# Fitting a nanobody to a ribonuclease P protein

This site poses a mixed chemical problem: a binder must cover nonpolar groups on exposed strands while satisfying a helix that carries opposite charges side by side. The target is the ribonuclease P protein component from Cytophagales. All structures and outcomes here are computed predictions, and real binding may differ.

Target sequence: MGTFTEHSAEEQPLSYRFPKEERLRSKKLIEQLFREGSSFNSYPLRFVALQVPGSAELPVQVLVSVSKRSFKKAVDRNRIKRQMREAYRLHKHTLSKANPEGGTWCIGILYIGKEKSPFNVISKKLNLGLERLLTK

Starting nanobody: EVQLVESGGGVVQPGGSLRLSCAASGFTINKYQTAWYRQAAGIERELIASISKGGSASYVDSVKGRFTISRDNSENTMYLQMNSLRAEDTGLYYCARIRPFSLGGRYWGQGTLVTVSS

Numbering runs sequentially along each chain, without an antibody scheme. Mutations are always in the binder, and three-letter residue names belong to the target unless marked otherwise. Each mutant is made from the current lead, initially the starting nanobody, and replaces it only if predicted to bind better.

## The binding loops and the strand surface

The first mutant changes serine 102 to arginine and leucine 103 to tyrosine in CDR3. The serine grazes the target's tail, while the leucine rests against Ala98, Trp105, Leu133 and Leu134. The model suggests that the pair leaves affinity lower than before. No reliable pose emerges, and neither mutation can be singled out.

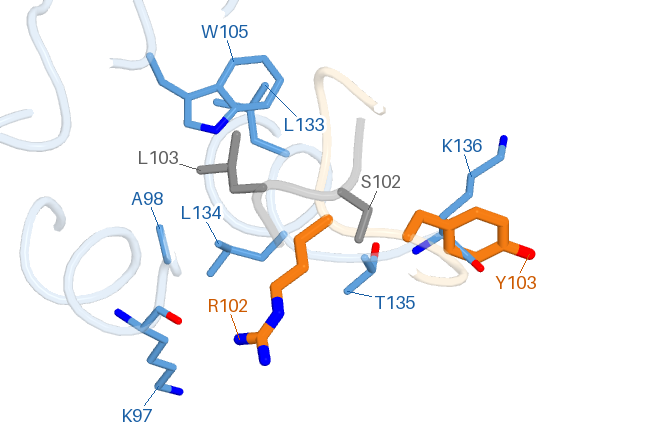
Serine 102 to arginine and leucine 103 to tyrosine, laid onto the earlier pose, with old side chains gray, new ones orange and target residues, including Trp105 and Leu133, blue. Here and below, any dashes link polar atoms that lie close in one sampled model; some don't hold up in repeat predictions, and the text doesn't count them.

In CDR2, glycine 54 hydrogen-bonds to Glu36 through its backbone, and serine 58 touches Pro53. If we mutate glycine 54 to serine and serine 58 to glutamine, we see looser predicted binding. The complex is too uncertain to show why.

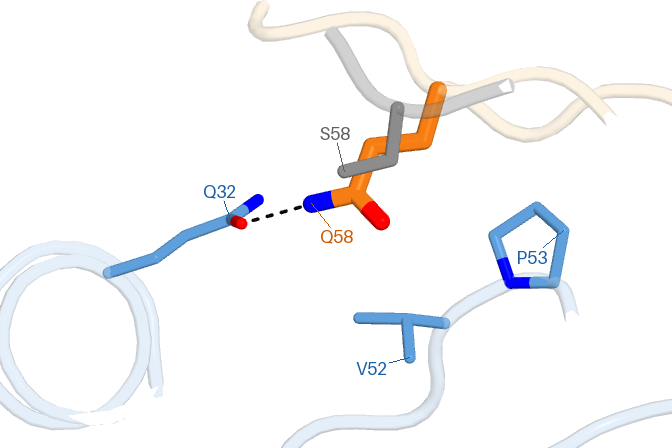
Serine 58 to glutamine, beside Gln32, Val52 and Pro53.

Proline 100 of CDR3 lies against Ser38. Following mutation of proline 100 to alanine, the target is expected to be bound worse than by the current lead. The new contacts are unclear, but the rigid ring may help shape the loop.

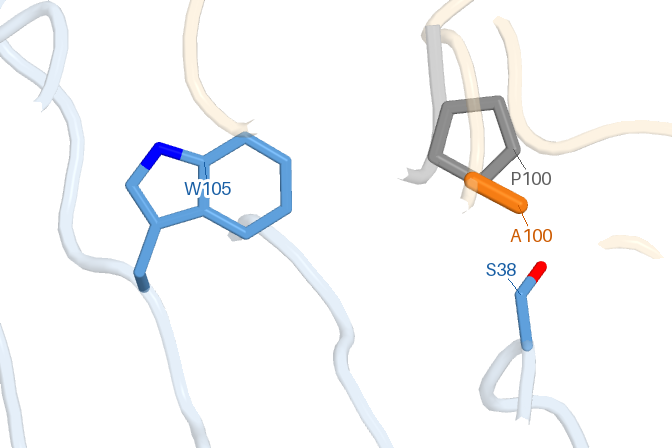
Proline 100 to alanine, with Ser38 and Trp105.

Serine 50 of CDR2 scarcely reaches Gln51, Val52 and Pro53. For serine 50 to isoleucine, the computed verdict is strongly favorable, and this mutant becomes the current lead. Isoleucine packs against Gln51 and Val52, and binder Gln33 gains contact with Leu50. The branched hydrocarbon probably fills space that serine leaves empty over the strand.

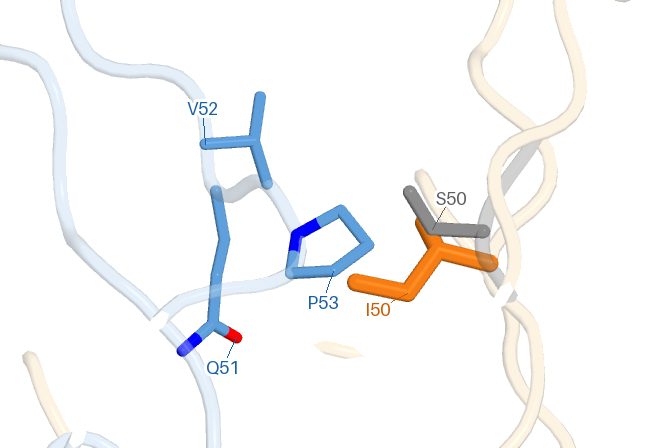
Serine 50 to isoleucine, facing Gln51, Val52 and Pro53.

## CDR3 and the target's tail

Glycine 104 of CDR3 shares a backbone hydrogen bond with Asn99. For the glycine 104 to glutamine mutant, predicted affinity stays about level. Glutamine bonds to the backbones of Asn99 and Leu134 and touches Lys136, but neighboring binder residues lose backbone bonds, perhaps cancelling the gain.

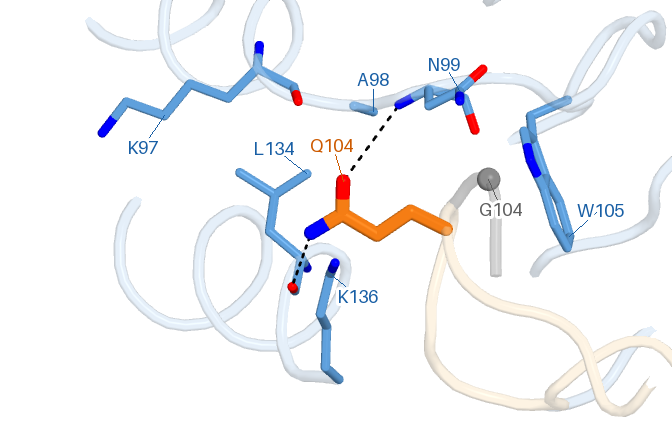
Glycine 104 to glutamine, near Asn99, Leu134 and Lys136.

Next come serine 56 to asparagine and glycine 104 to threonine, replacing residues that hydrogen-bond to Glu36 and Asn99, respectively. The model suggests that affinity remains roughly where it was. Asparagine keeps the Glu36 bond and threonine meets Lys97 and Ala98, while other CDR3 contacts lapse, in what looks like an even trade.

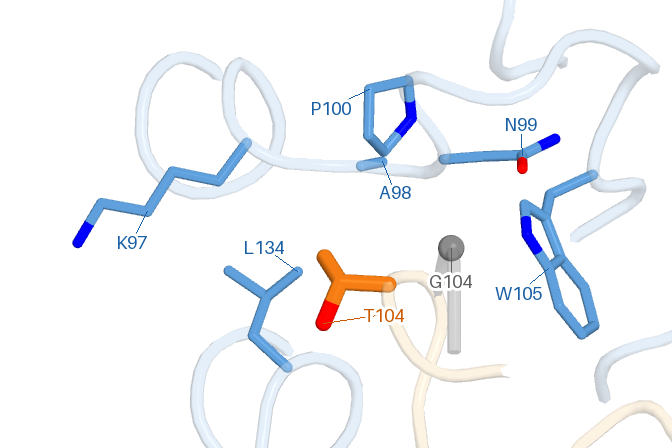
Glycine 104 to threonine, near Lys97, Ala98 and Asn99.

Binder Gln33, in CDR1, lies against Leu50 and Gln51 and bonds to the latter's backbone; binder Ser102 pairs with Leu133, backbone to backbone. If we mutate glutamine 33 to asparagine and serine 102 to arginine, modelled binding is far looser. There is no dependable pose, although a shorter amide might fail to reach the strand.

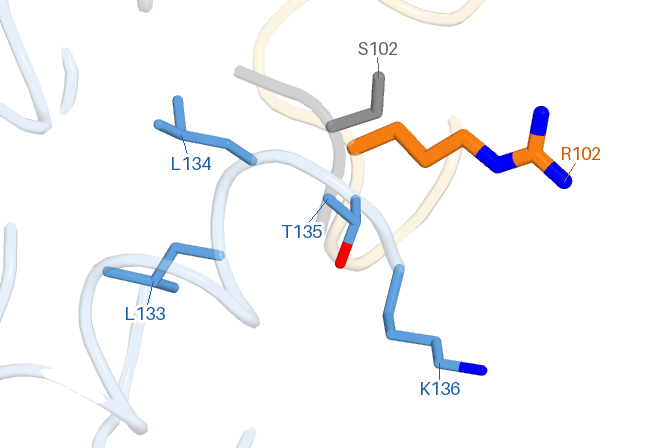
Serine 102 to arginine, with Leu133 through Lys136.

Another mutant combines serine 52 to asparagine with serine 102 to arginine. The old residues hydrogen-bond to Glu36 and the Leu133 backbone, respectively. Following these mutations, the target is predicted to be bound better, and both enter the current lead. Asparagine rests on Glu36, while arginine keeps the backbone bond and lies along Thr135 and Lys136. Its reach may help secure the tail, though the credit cannot be divided.

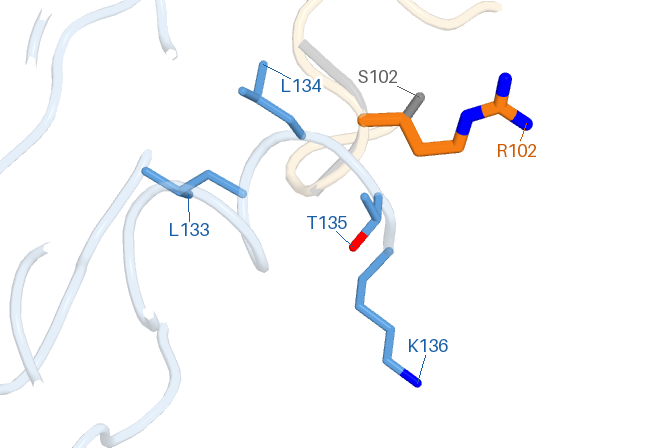
Serine 102 to arginine, beside Leu133, Thr135 and Lys136.

Proline 100 to glycine and arginine 102 to serine remove side chains that touch Ser38 and the tail, respectively. The computed verdict is unfavorable. Both replacements merely brush the target, and CDR3 loses backbone bonds to Asn99 and Lys136, possibly because the loop is more flexible.

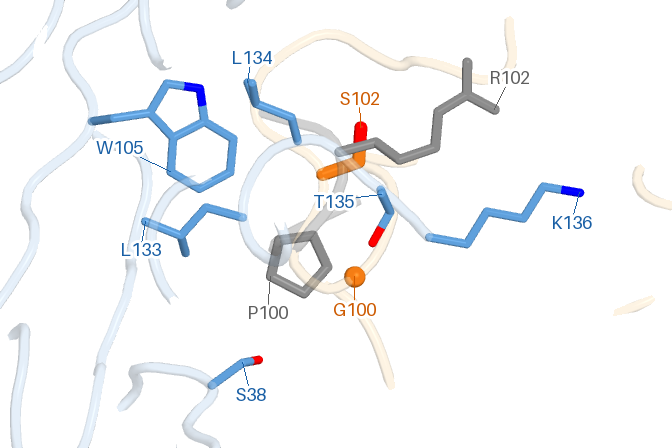
Proline 100 to glycine and arginine 102 to serine, with Ser38, Trp105 and Leu133 through Lys136.

## CDR2 and the polar helix

Binder Ser56 hydrogen-bonds to Glu36. For the serine 56 to aspartate mutant, predicted affinity falls relative to the current lead. Aspartate forms a salt bridge with Arg35 but also sits close to Glu36, and repulsion between the carboxylates probably outweighs that attraction.

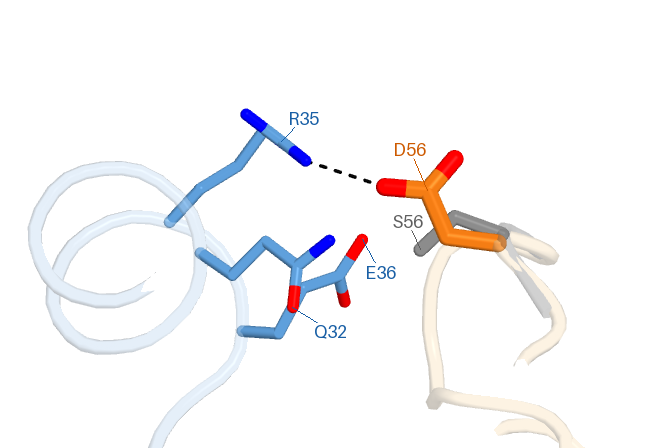
Serine 56 to aspartate, facing Gln32, Arg35 and Glu36.

Glycine 55 to tyrosine comes with phenylalanine 101 to glutamine in CDR3. The glycine skims Glu36, while the phenylalanine covers Ser38, Ser39, Phe40 and Lys136. The model suggests that affinity ends up far lower than before. Tyrosine finds no stable partner, and glutamine only grazes the tail. Lost aromatic packing is a plausible cause, but replacing glycine may also strain CDR2.

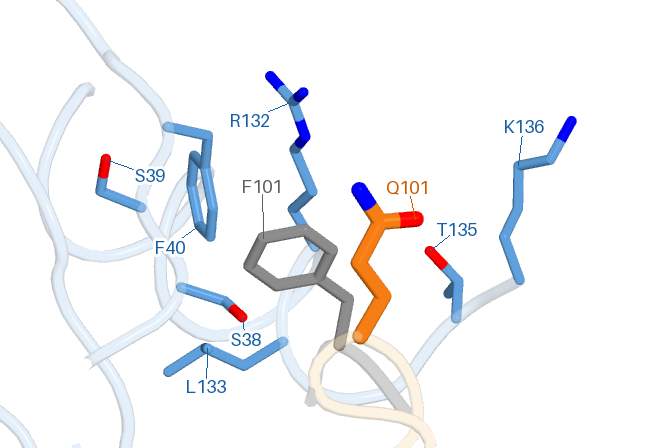
Phenylalanine 101 to glutamine, near Ser38, Phe40 and Leu133.

Binder Ser56 bonds to Glu36, and binder Ser58 touches Pro53. If we mutate serine 56 to threonine and serine 58 to asparagine, we see tighter predicted binding, and both are carried forward. Threonine packs against Gln32 and bonds to Arg35 and Glu36; asparagine bonds to Gln32 and keeps Pro53. Binder Asn52 also gains bonds to Gln32 and Glu36. Neutral polar groups seem to suit this helix because they can engage either charge without repulsion.

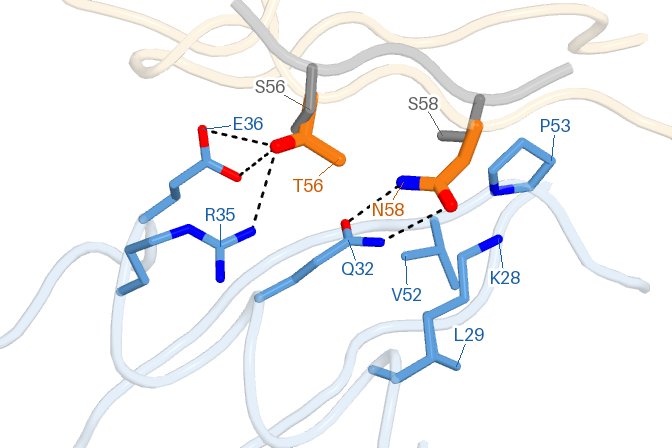
Serine 56 to threonine and serine 58 to asparagine, with Gln32, Arg35, Glu36 and Pro53.

Asparagine 52 to serine and asparagine 58 to serine shorten side chains that both bond to Gln32, the former also contacting Glu36 and Leu50. The predicted verdict is strongly unfavorable. The serines retain Glu36 and Pro53, respectively, but neither bonds to Gln32, and neighboring bonds to the helix disappear. The amides may therefore support a wider network.

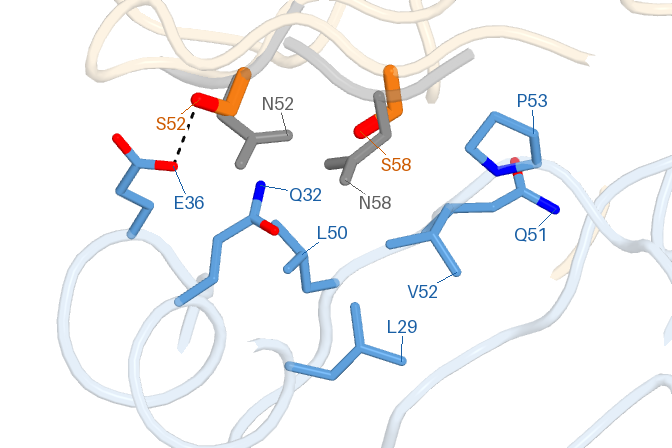
Asparagines 52 and 58 to serine, near Gln32, Glu36 and Pro53.

## The CDR3 tip and the contacts around Gln51

In CDR3, arginine 99 hardly reaches Trp105, and leucine 103 now rests on Ala98. With arginine 99 to tyrosine and leucine 103 to asparagine, modelled affinity stays about level. Both new residues make only glancing contact. Binder Pro100 settles against Ala49 and Trp105, perhaps offsetting losses in CDR2.

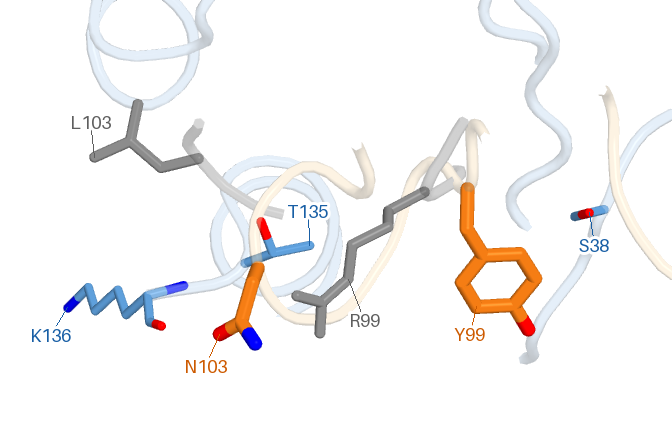
Arginine 99 to tyrosine and leucine 103 to asparagine, near Ser38, Thr135 and Lys136, with the old binder laid onto the new pose.

Leucine 103 to isoleucine moves the branch point of the side chain touching Ala98. The model suggests that this leaves affinity about where it was. Isoleucine contacts Trp105 and Leu133 as well as Ala98, so extra packing here apparently adds little.

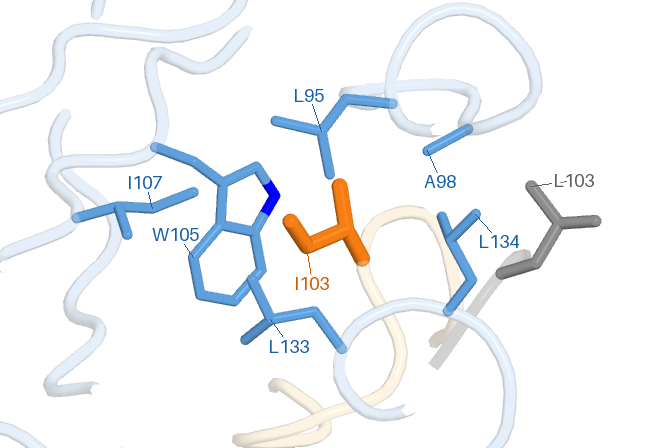
Leucine 103 to isoleucine, near Ala98, Trp105 and Leu133, with the old binder laid onto the new pose.

Binder Phe101 covers Ser38, Ser39, Phe40 and Leu133. If we mutate phenylalanine 101 to tryptophan, predicted binding is essentially steady. Tryptophan covers the same residues and adds a backbone bond to Thr135, suggesting that either aromatic group suffices.

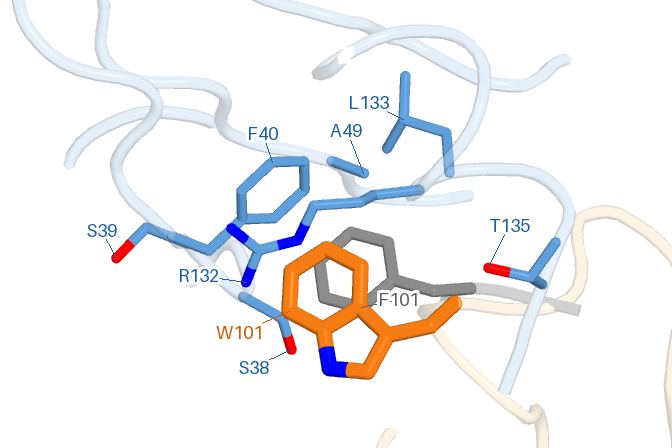
Phenylalanine 101 to tryptophan, with Ser38, Phe40, Leu133 and Thr135.

Glutamine 33 to asparagine now accompanies phenylalanine 101 to tryptophan, altering the partners of Leu50 and Gln51 and of the Phe40 patch. Following these mutations, the target is expected to be bound far worse than by the current lead. Asparagine makes no lasting contact, and CDR2 loses backbone bonds to Glu36. Since tryptophan alone is tolerated, the shortened amide is the likely cause.

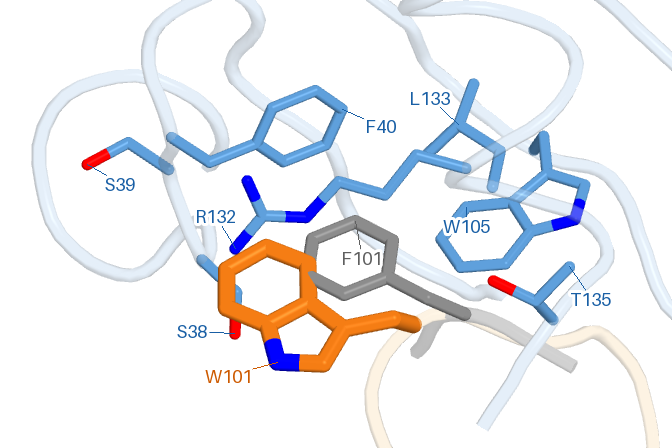
Phenylalanine 101 to tryptophan, beside Ser38, Ser39 and Phe40.

Binder Asn52 bonds to Gln32 and Glu36, while binder Arg106 bonds to Gln51 and touches Glu101. For asparagine 52 to leucine with arginine 106 to asparagine, the computed verdict is strongly unfavorable. Leucine touches Gln32 and Glu36 without hydrogen bonding, and the new asparagine bonds to Glu101 instead of Gln51. Lost polar contacts at either position could be responsible.

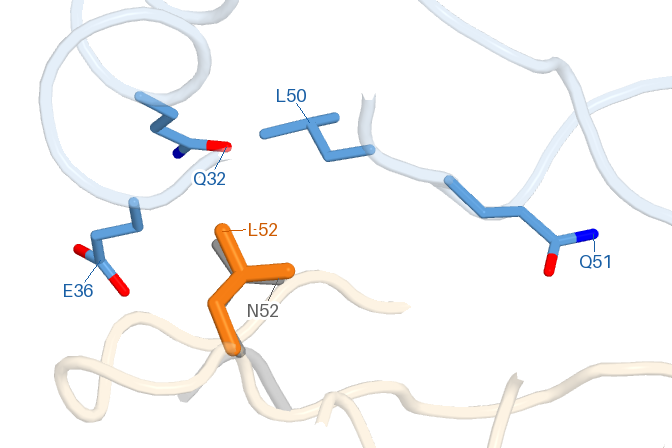
Asparagine 52 to leucine, with Gln32, Glu36, Leu50 and Gln51.

## The whole interface

The best design carries serine 50 to isoleucine, serine 52 to asparagine, serine 56 to threonine, serine 58 to asparagine and serine 102 to arginine. Its interface is confidently modelled, and its predicted binding is far better than at the start.

Final nanobody: EVQLVESGGGVVQPGGSLRLSCAASGFTINKYQTAWYRQAAGIERELIAIINKGGTANYVDSVKGRFTISRDNSENTMYLQMNSLRAEDTGLYYCARIRPFRLGGRYWGQGTLVTVSS

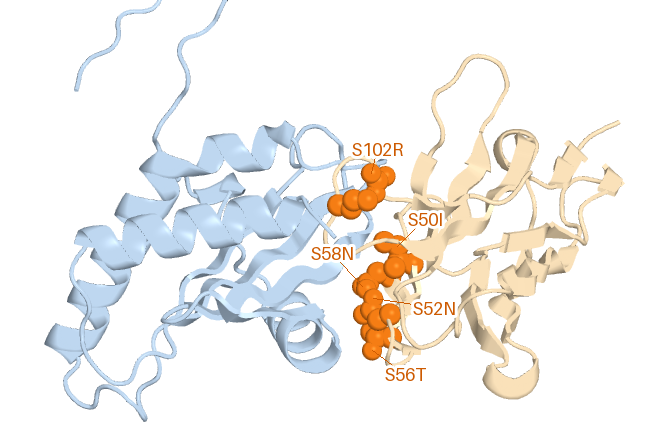
The final complex, with the target pale blue, the binder pale orange and side chains that differ from the start as orange spheres.

Over the target's strands, the predictions favor a binder with a branched hydrophobe at position 50, glutamine's reach at 33 and an aromatic ring at 101, preceded by proline. Against the helix, they favor neutral hydrogen-bonding groups: asparagines at 52 and 58 and threonine at 56. Glycines 54 and 55 and arginines 102 and 106 also look worth keeping, though that evidence comes from paired mutations. Binder positions 103 and 104 accept several substitutions without gain. The predictions argue against placing negative charge beside Glu36, shortening the binder's interface amides or giving up the rings at 100 and 101.